Scientist: A phenylalanine on the target lies against both helices of this 71-residue minibinder. The target is an RpiR family transcriptional regulator from the Rhizobium/Agrobacterium group, or possibly one domain of it.

The target sequence is: MCRILVIEEPTTFDELVDIVCASDQKLSSDQALVAKTIISTPEIMAFGTARSVADRCGTSPSTVMRLATSLGFASFRELRKLFRQHVRMTSSRSSK

The starting binder is: SEEEEARRRELEERLERLMSRLDELERVLEEEGLGDETAEEAFERFYQKNEDFISEVIRRFREFRRRERQQ

Predicted complex (target, then binder):
């Protein structure tokens, strides 16, 4: 059965932002804070761990990891990979 | 300017080195079938071993973003 990967998993940072905005009322208060924090400061997610992000947001690593599935990712590691891609593209975009 | 382009290229090179090492770690952990909690412990050890390098990359990236927003 092919339901192991979220069919609507965001593939770009902008899509992720849209999903967070659309899901704001469905996320817990802690999840919403984490989402806002990592979107405003993407490098902490790209180069961090569930624990380091959780510590920054005053929440638990479990909350951070569950946020990924709440946003449609197969796992926290997939969410982090999207942030790494975003950081990579941001530095490259200025080369024009 | 040539100076700004060189600084950006250095950032890209440092980012790619860090990204490659993180991608490699991801690959190894996936091949071993480790659970998410165990995988995060491995990333924590990587972060601690490479703290100075990662902090420098983050600092340069933040400066780069700030300059892009001001232009």
């Amino acid at each position: 059965m092919c339901r192991i990967l979220v069919i609507e998993e965001p593939t770009t940072f902008d899509e992720l932002v849209d999903i967070v905005c659309a899901s704001d009322q469905k996320l817990s208060s802690d999840q919403a804070l984490v989402a806002k924090t990592i979107i405003s400061t993407p490098e902490i997610m790209a180069f961090g761990t569930a624990r380091s992000v959780a510590d920054r947001c005053g929440t638990s690593p479990s909350t951070v990891m569950r946020l990924a599935t709440s946003l449609g990712f197969a796992s926290f590691r997939e969410l982090r990979k999207l942030f790494r891609q975003h950081v990579r593209m941001t530095s490259s975009r200025s080369s024009k | 300017s040539e100076e700004e382009e060189a600084r950006r290229r250095e950032l890209e090179e440092r980012l790619e080195r860090l990204m490659s090492r993180l991608d490699e770690l991801e690959r190894v952990l996936e091949e071993e079938g480790l659970g998410d909690e165990t995988a995060e412990e491995a990333f924590e050890r990587f972060y601690q071993k490479n703290e100075d390098f990662i902090s420098e990359v983050i600092r340069r990236f933040r400066e780069f973003r700030r300059r892009e927003r001001q232009q």

Colleague: That residue is the target's Phe47, and the site also includes a helix bearing Arg80, Arg84 and Arg88. Every structure and effect on binding here is computed, not measured.

Scientist: What does the binder edit M19I do? Met19, in the first helix, rests against the target's Phe47, Arg84, Val87 and Arg88.

Colleague: It is predicted to strengthen binding and is carried forward. Ile19 keeps only Phe47 and Arg88, while binder Arg8 gains a hydrogen bond to the backbone of target Ser91. The stiffer, branched side chain may seat the helix better.

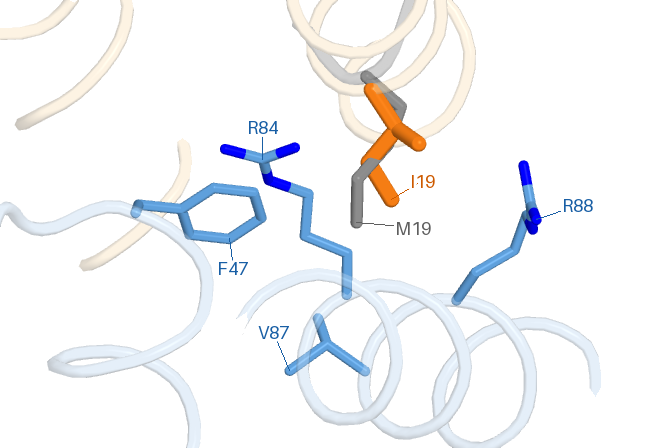
M19I beside target Phe47, Arg84, Val87 and Arg88, with the old side chain gray, the new one orange and target residues blue. Here and below, any dashes link polar atoms that lie close in one sampled model; a bond that most other predictions lack is treated as absent in the text.

Scientist: And adding E4N/L22M/I58Q? Glu4 has no stable partner, Leu22 meets target Phe47 and Arg84, and Ile58, in the second helix, also meets Phe47.

Colleague: Predicted affinity rises, so all three stay. Met22 additionally reaches target Arg80, and Gln58 keeps Phe47 while hydrogen bonding to the backbone of target Glu43. Longer reach and a new polar anchor may outweigh binder Glu26's lost bonds to target Arg77, though no edit is isolated.

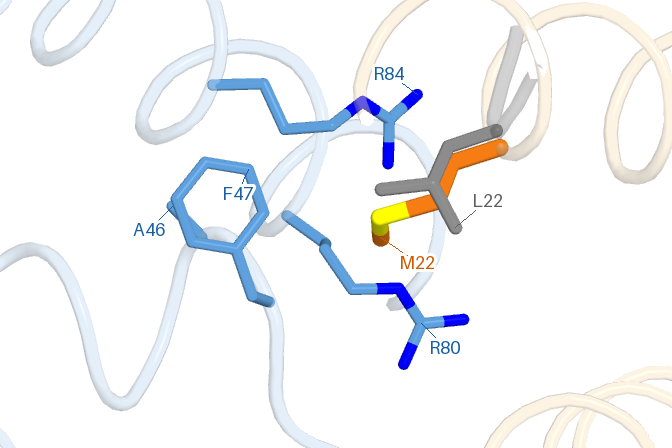
L22M beside target Ala46, Phe47, Arg80 and Arg84.

Scientist: What about D23N/Y47W? Asp23 forms a salt bridge with target Arg84, and the binder's Tyr47 lies against target Gly48, Thr49 and Ser52.

Colleague: The pair is predicted to be harmless, but brings no gain and isn't kept. Asn23 hydrogen bonds to Arg84, and Trp47 adds a hydrogen bond to the backbone of target Phe47. Gains and losses may cancel.

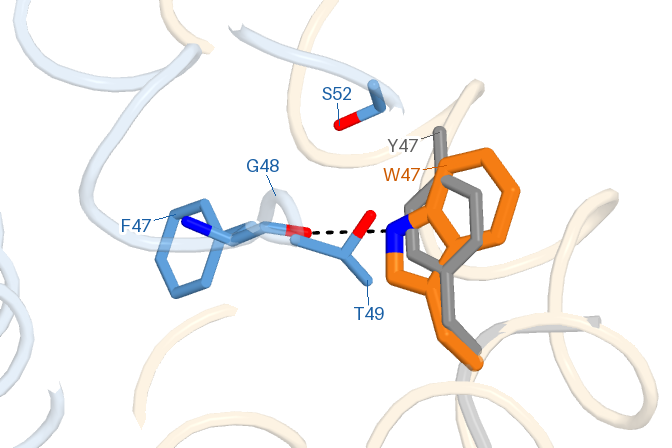
Binder edit Y47W beside target Phe47, Gly48, Thr49 and Ser52.

Scientist: How does L18Y/E44Q/E68S fare? Leu18 touches target Phe47, Glu44 hydrogen bonds to target Thr49 and leans on Arg51, and Glu68 grazes target Ser94.

Colleague: It is a far poorer predicted binder than the best design so far. Tyr18 still meets Phe47 and Gln44 keeps the hydrogen bond, but binder Leu15, Gln58 and Phe61 lose some packing. The bulkier ring may displace neighbors, or the charge near Arg51 may be missed.

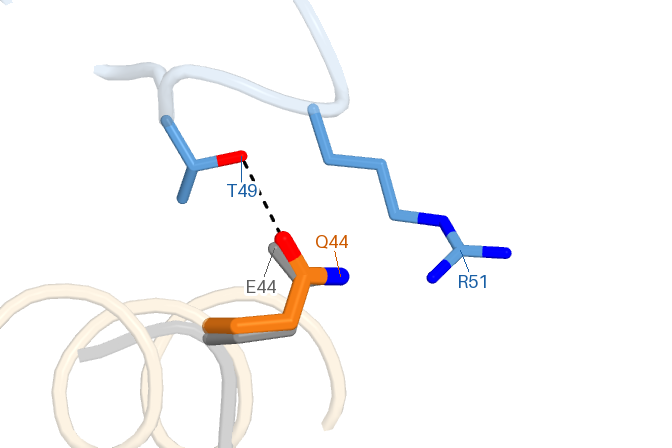
E44Q beside target Thr49 and Arg51.

Scientist: Take E30R/E40S/E44F, which also changes Glu44. Glu30 sits near the like-charged target Glu78. Glu40 pairs with target Arg80, hydrogen bonds to the Ala50 backbone and touches Met65 and Phe76.

Colleague: Predicted affinity falls steeply. No reliable pose emerges, so the new contacts are unknown. Serine is probably too short to replace Glu40's bonds, but the other edits could contribute.

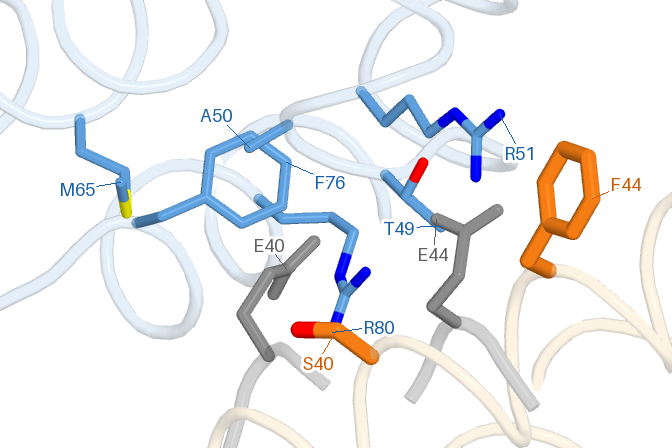
E40S/E44F with target Thr49, Ala50, Arg51, Met65, Phe76 and Arg80.

Scientist: And E68L/R69A, near the binder's end? Glu68 only brushes target Ser94, and Arg69 has no lasting contact.

Colleague: These edits are expected to help, and both join the best design so far. Leu68 just skims target Thr90 and Arg93, while Ala69 has no steady partner. The contacts don't explain the gain.

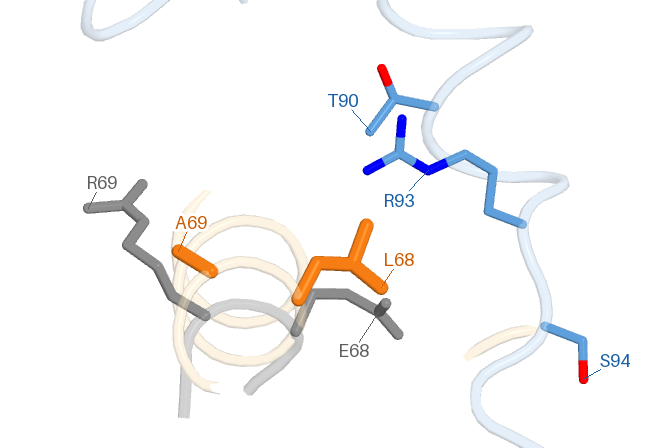
E68L/R69A with target Thr90, Arg93 and Ser94.

Scientist: What of D36E/E41A/F61Y? Asp36 touches target Met65 and Ser75 and hydrogen bonds to the Phe76 backbone. Glu41 has no regular contact, and Phe61 lies on target Glu43, Val87 and Thr90.

Colleague: Predicted affinity is about the same, and nothing carries forward. Glu36 and Tyr61 keep those partners, presumably because one remains an acid and the other an aromatic ring.

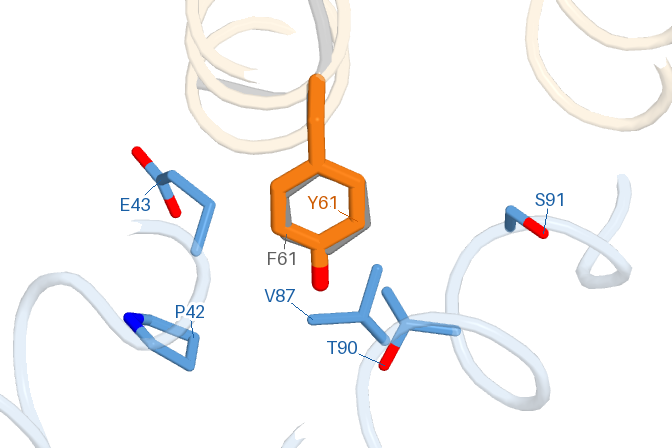
F61Y beside target Pro42, Glu43, Val87, Thr90 and Ser91.

Scientist: How about L18V/E44T, at the leucine on target Phe47 and the glutamate on target Thr49 and Arg51?

Colleague: That is predicted to weaken binding. Val18 still reaches Phe47, but Thr44 loses Arg51 and the hydrogen bond, merely grazing Thr49. Threonine seems too short, although valine may share the cost.

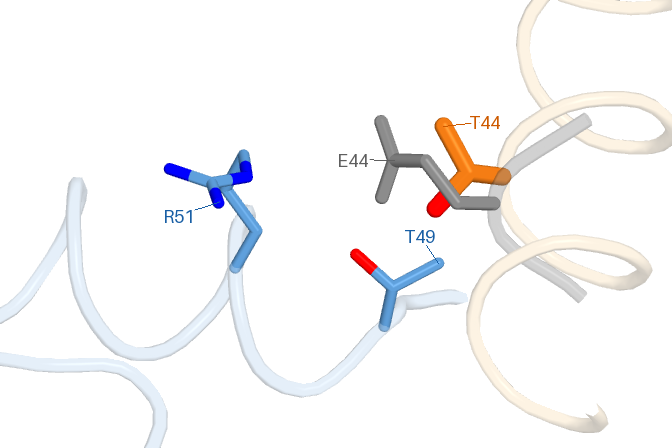
E44T beside target Thr49 and Arg51.

Scientist: Consider E16A/I54V/F64K. Glu16 forms a salt bridge with target Arg88, Ile54 touches target Phe47, and Phe64 covers target Thr90 and Ser91.

Colleague: It is expected to hurt badly. Ala16 cannot make the salt bridge, and Lys64 moves off to hydrogen bond with target Ser94, while Val54 keeps Phe47. Losing both charge pairing and aromatic packing is a plausible cause.

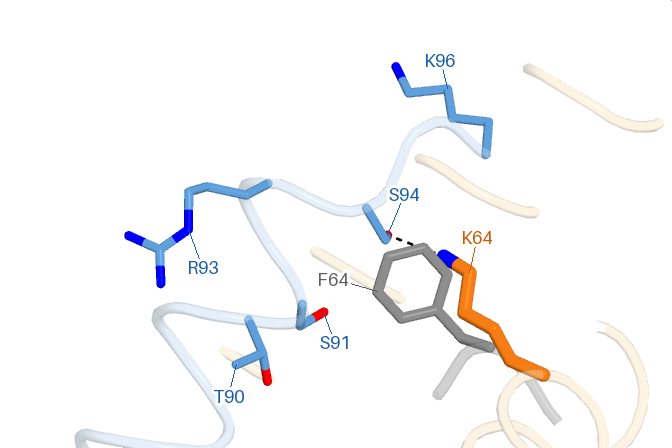
F64K with target Thr90, Ser91, Arg93, Ser94 and Lys96.

Scientist: What does D36E do alone, where the aspartate meets target Met65, Ser75 and Phe76?

Colleague: It is predicted to be harmless, and the best design so far stands. Glu36 makes the same contacts, including the backbone hydrogen bond, so either acid appears to fit.

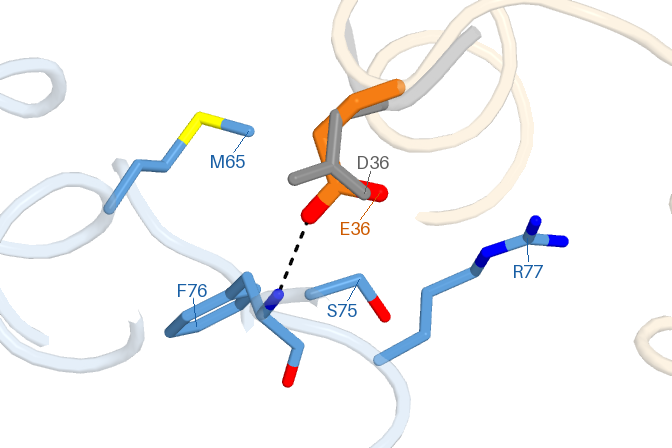
D36E beside target Met65, Ser75, Phe76 and Arg77.

Scientist: And E16D/L18M/I19T? Glu16 pairs with target Arg88, Leu18 touches target Phe47, and Ile19 touches both.

Colleague: Predicted affinity falls sharply. Asp16 hardly reaches Arg88, Met18 hardly reaches Phe47, and Thr19 trades Phe47 for target Arg84. The first helix probably loses too much of its hydrophobic grip, along with the salt bridge.

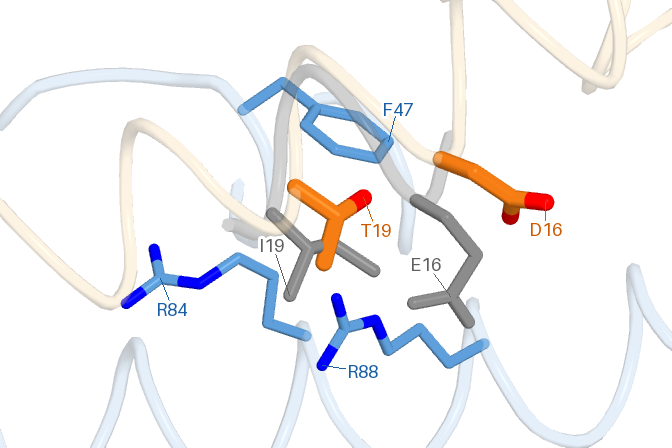
E16D/I19T with target Phe47, Arg84 and Arg88.

Scientist: What happens with E30I/E40R/F64L? Glu30 is near target Glu78, Glu40 bonds to target Ala50 and Arg80, and Phe64 rests on target Thr90 and Ser91.

Colleague: This variant is a much poorer predicted binder and cannot be placed with confidence. Arg40 would bring a positive charge toward Arg80, which suggests repulsion, though the edits aren't separated.

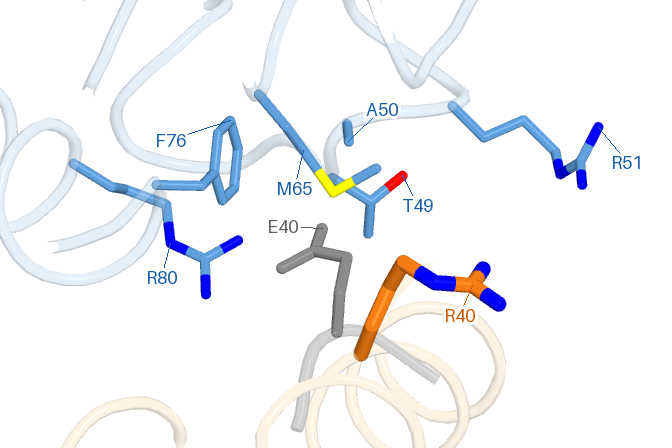
E40R with target Thr49, Ala50, Arg51, Met65, Phe76 and Arg80.

Scientist: How does Q58R/F61Y/R65T do? Gln58 bonds to the backbone of target Glu43, which Phe61 also touches. Binder Arg65 forms a salt bridge with Glu43, touches target Pro42 and bonds to the Ser40 backbone.

Colleague: It is predicted to be very harmful. Arg58 loses the hydrogen bond and approaches the positive target Arg56, while Thr65 gives up the arginine's contacts. Tyr61 keeps its partners and is tolerated in the earlier variant, so the other two edits are likelier causes.

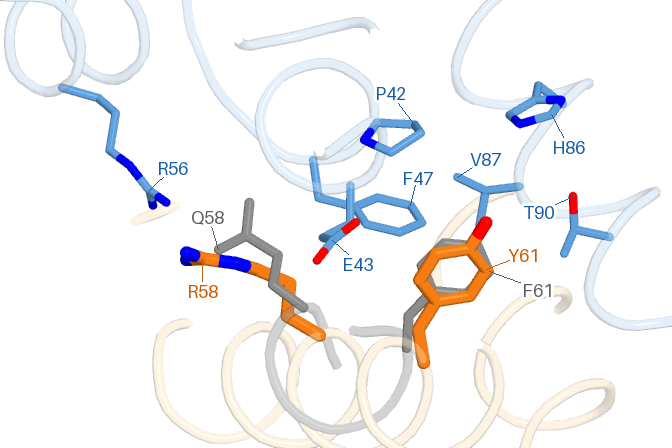
Q58R/F61Y with target Glu43, Phe47, Arg56, Val87 and Thr90.

Scientist: And E44D/F61K/F64H? Glu44 meets target Thr49 and Arg51, while the two phenylalanines span target Glu43, Val87, Thr90 and Ser91.

Colleague: Together they are predicted to weaken binding greatly, leaving no trustworthy pose. Polar replacements may suit that patch poorly, and aspartate may fall short of Thr49.

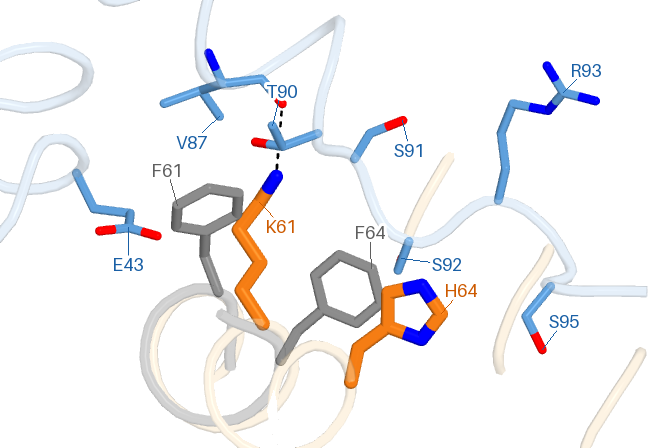
F61K/F64H with target Glu43, Val87, Thr90 and Ser91.

Scientist: What about E5N/E44W/F61S? Glu5 grazes target Ser94 and Ser95, Glu44 bonds to target Thr49, and Phe61 covers target Glu43, Val87 and Thr90.

Colleague: Predicted affinity falls a long way, again without a dependable structure. Serine removes a large packing surface and tryptophan puts bulk where an acid was, so either could be responsible.

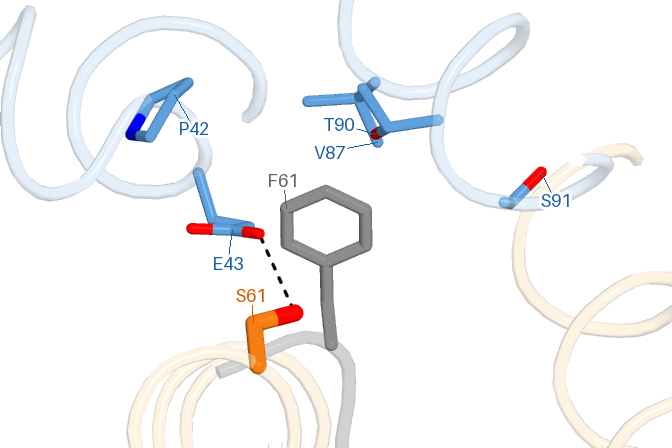
F61S with target Pro42, Glu43, Val87, Thr90 and Ser91.

Scientist: Take M22E/E30Q. Met22 lies against target Phe47 and Arg84, and Glu30 is close to target Glu78.

Colleague: The pair is expected to hurt severely. Glu22 does form salt bridges with target Arg80 and Arg84, and Gln30 has no stable contact, but binder Leu18 and Ile19 come away from Phe47. The new charge pairs apparently cannot repay the lost hydrophobic packing.

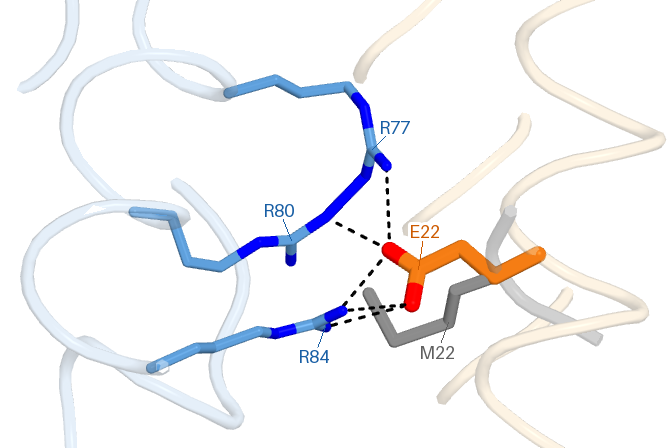
M22E with target Arg77, Arg80 and Arg84, the old binder overlaid on the new pose.

Scientist: And E40Q? Glu40 nestles among target Thr49, Ala50, Met65 and Phe76, bonding to Arg80 and the Ala50 backbone.

Colleague: This edit alone is predicted to be very harmful, and no convincing pose remains. Glutamine is nearly the same size but neutral, so the negative charge is probably what matters. That also fits the serine and arginine variants.

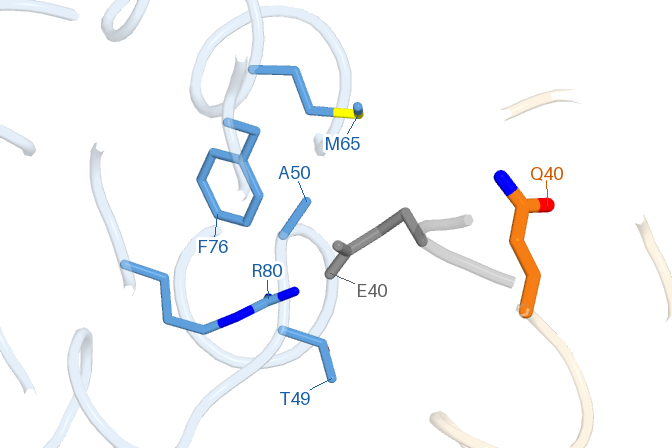
E40Q overlaid on the earlier design's pose, with target Thr49, Ala50, Met65, Phe76 and Arg80.

Scientist: Which design is best overall?

Colleague: The one carrying E4N/M19I/L22M/I58Q/E68L/R69A, a far better predicted binder than the start, with a confidently modelled interface.

Its sequence is: SEENEARRRELEERLERLISRMDELERVLEEEGLGDETAEEAFERFYQKNEDFISEVQRRFREFRRRLAQQ

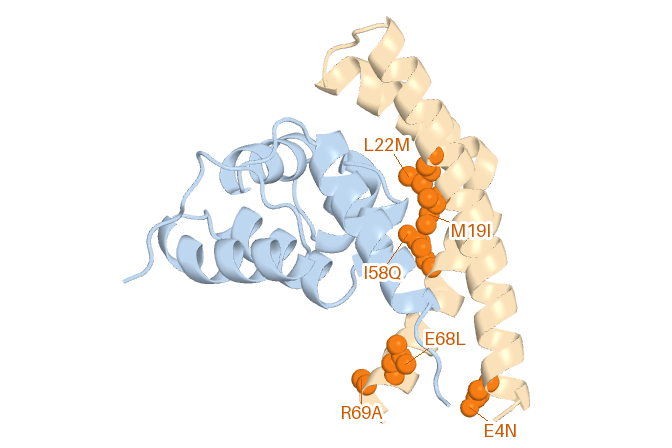
The final complex, with the target pale blue, the binder pale orange and side chains that differ from the start as orange spheres.

Scientist: So what does this target want from a binder?

Colleague: The predictions favor a hydrophobic collar around target Phe47, built from binder Leu15, Leu18, Ile19, Met22, Ile54 and Val57. They also favor aromatic rings at binder positions 61 and 64, over target Val87, Thr90 and Ser91, with tyrosine tolerated at 61.

Around that core, they favor polar side chains of matching charge and reach. The clearest case is binder Glu40 facing target Arg80. Binder Glu16 pairs with target Arg88, binder Asp23 and Glu26 with target Arg84, and binder Glu44 reaches target Thr49. Binder Gln58 and Arg65 hold target Glu43, and position 36 accepts either acid.

The predictions argue against removing the charge at 40. Less firmly, since those edits come in groups, they argue against shortening 16, 44 or 65, losing the rings at 61 and 64, or putting polar residues at 19 or 22, even for new salt bridges.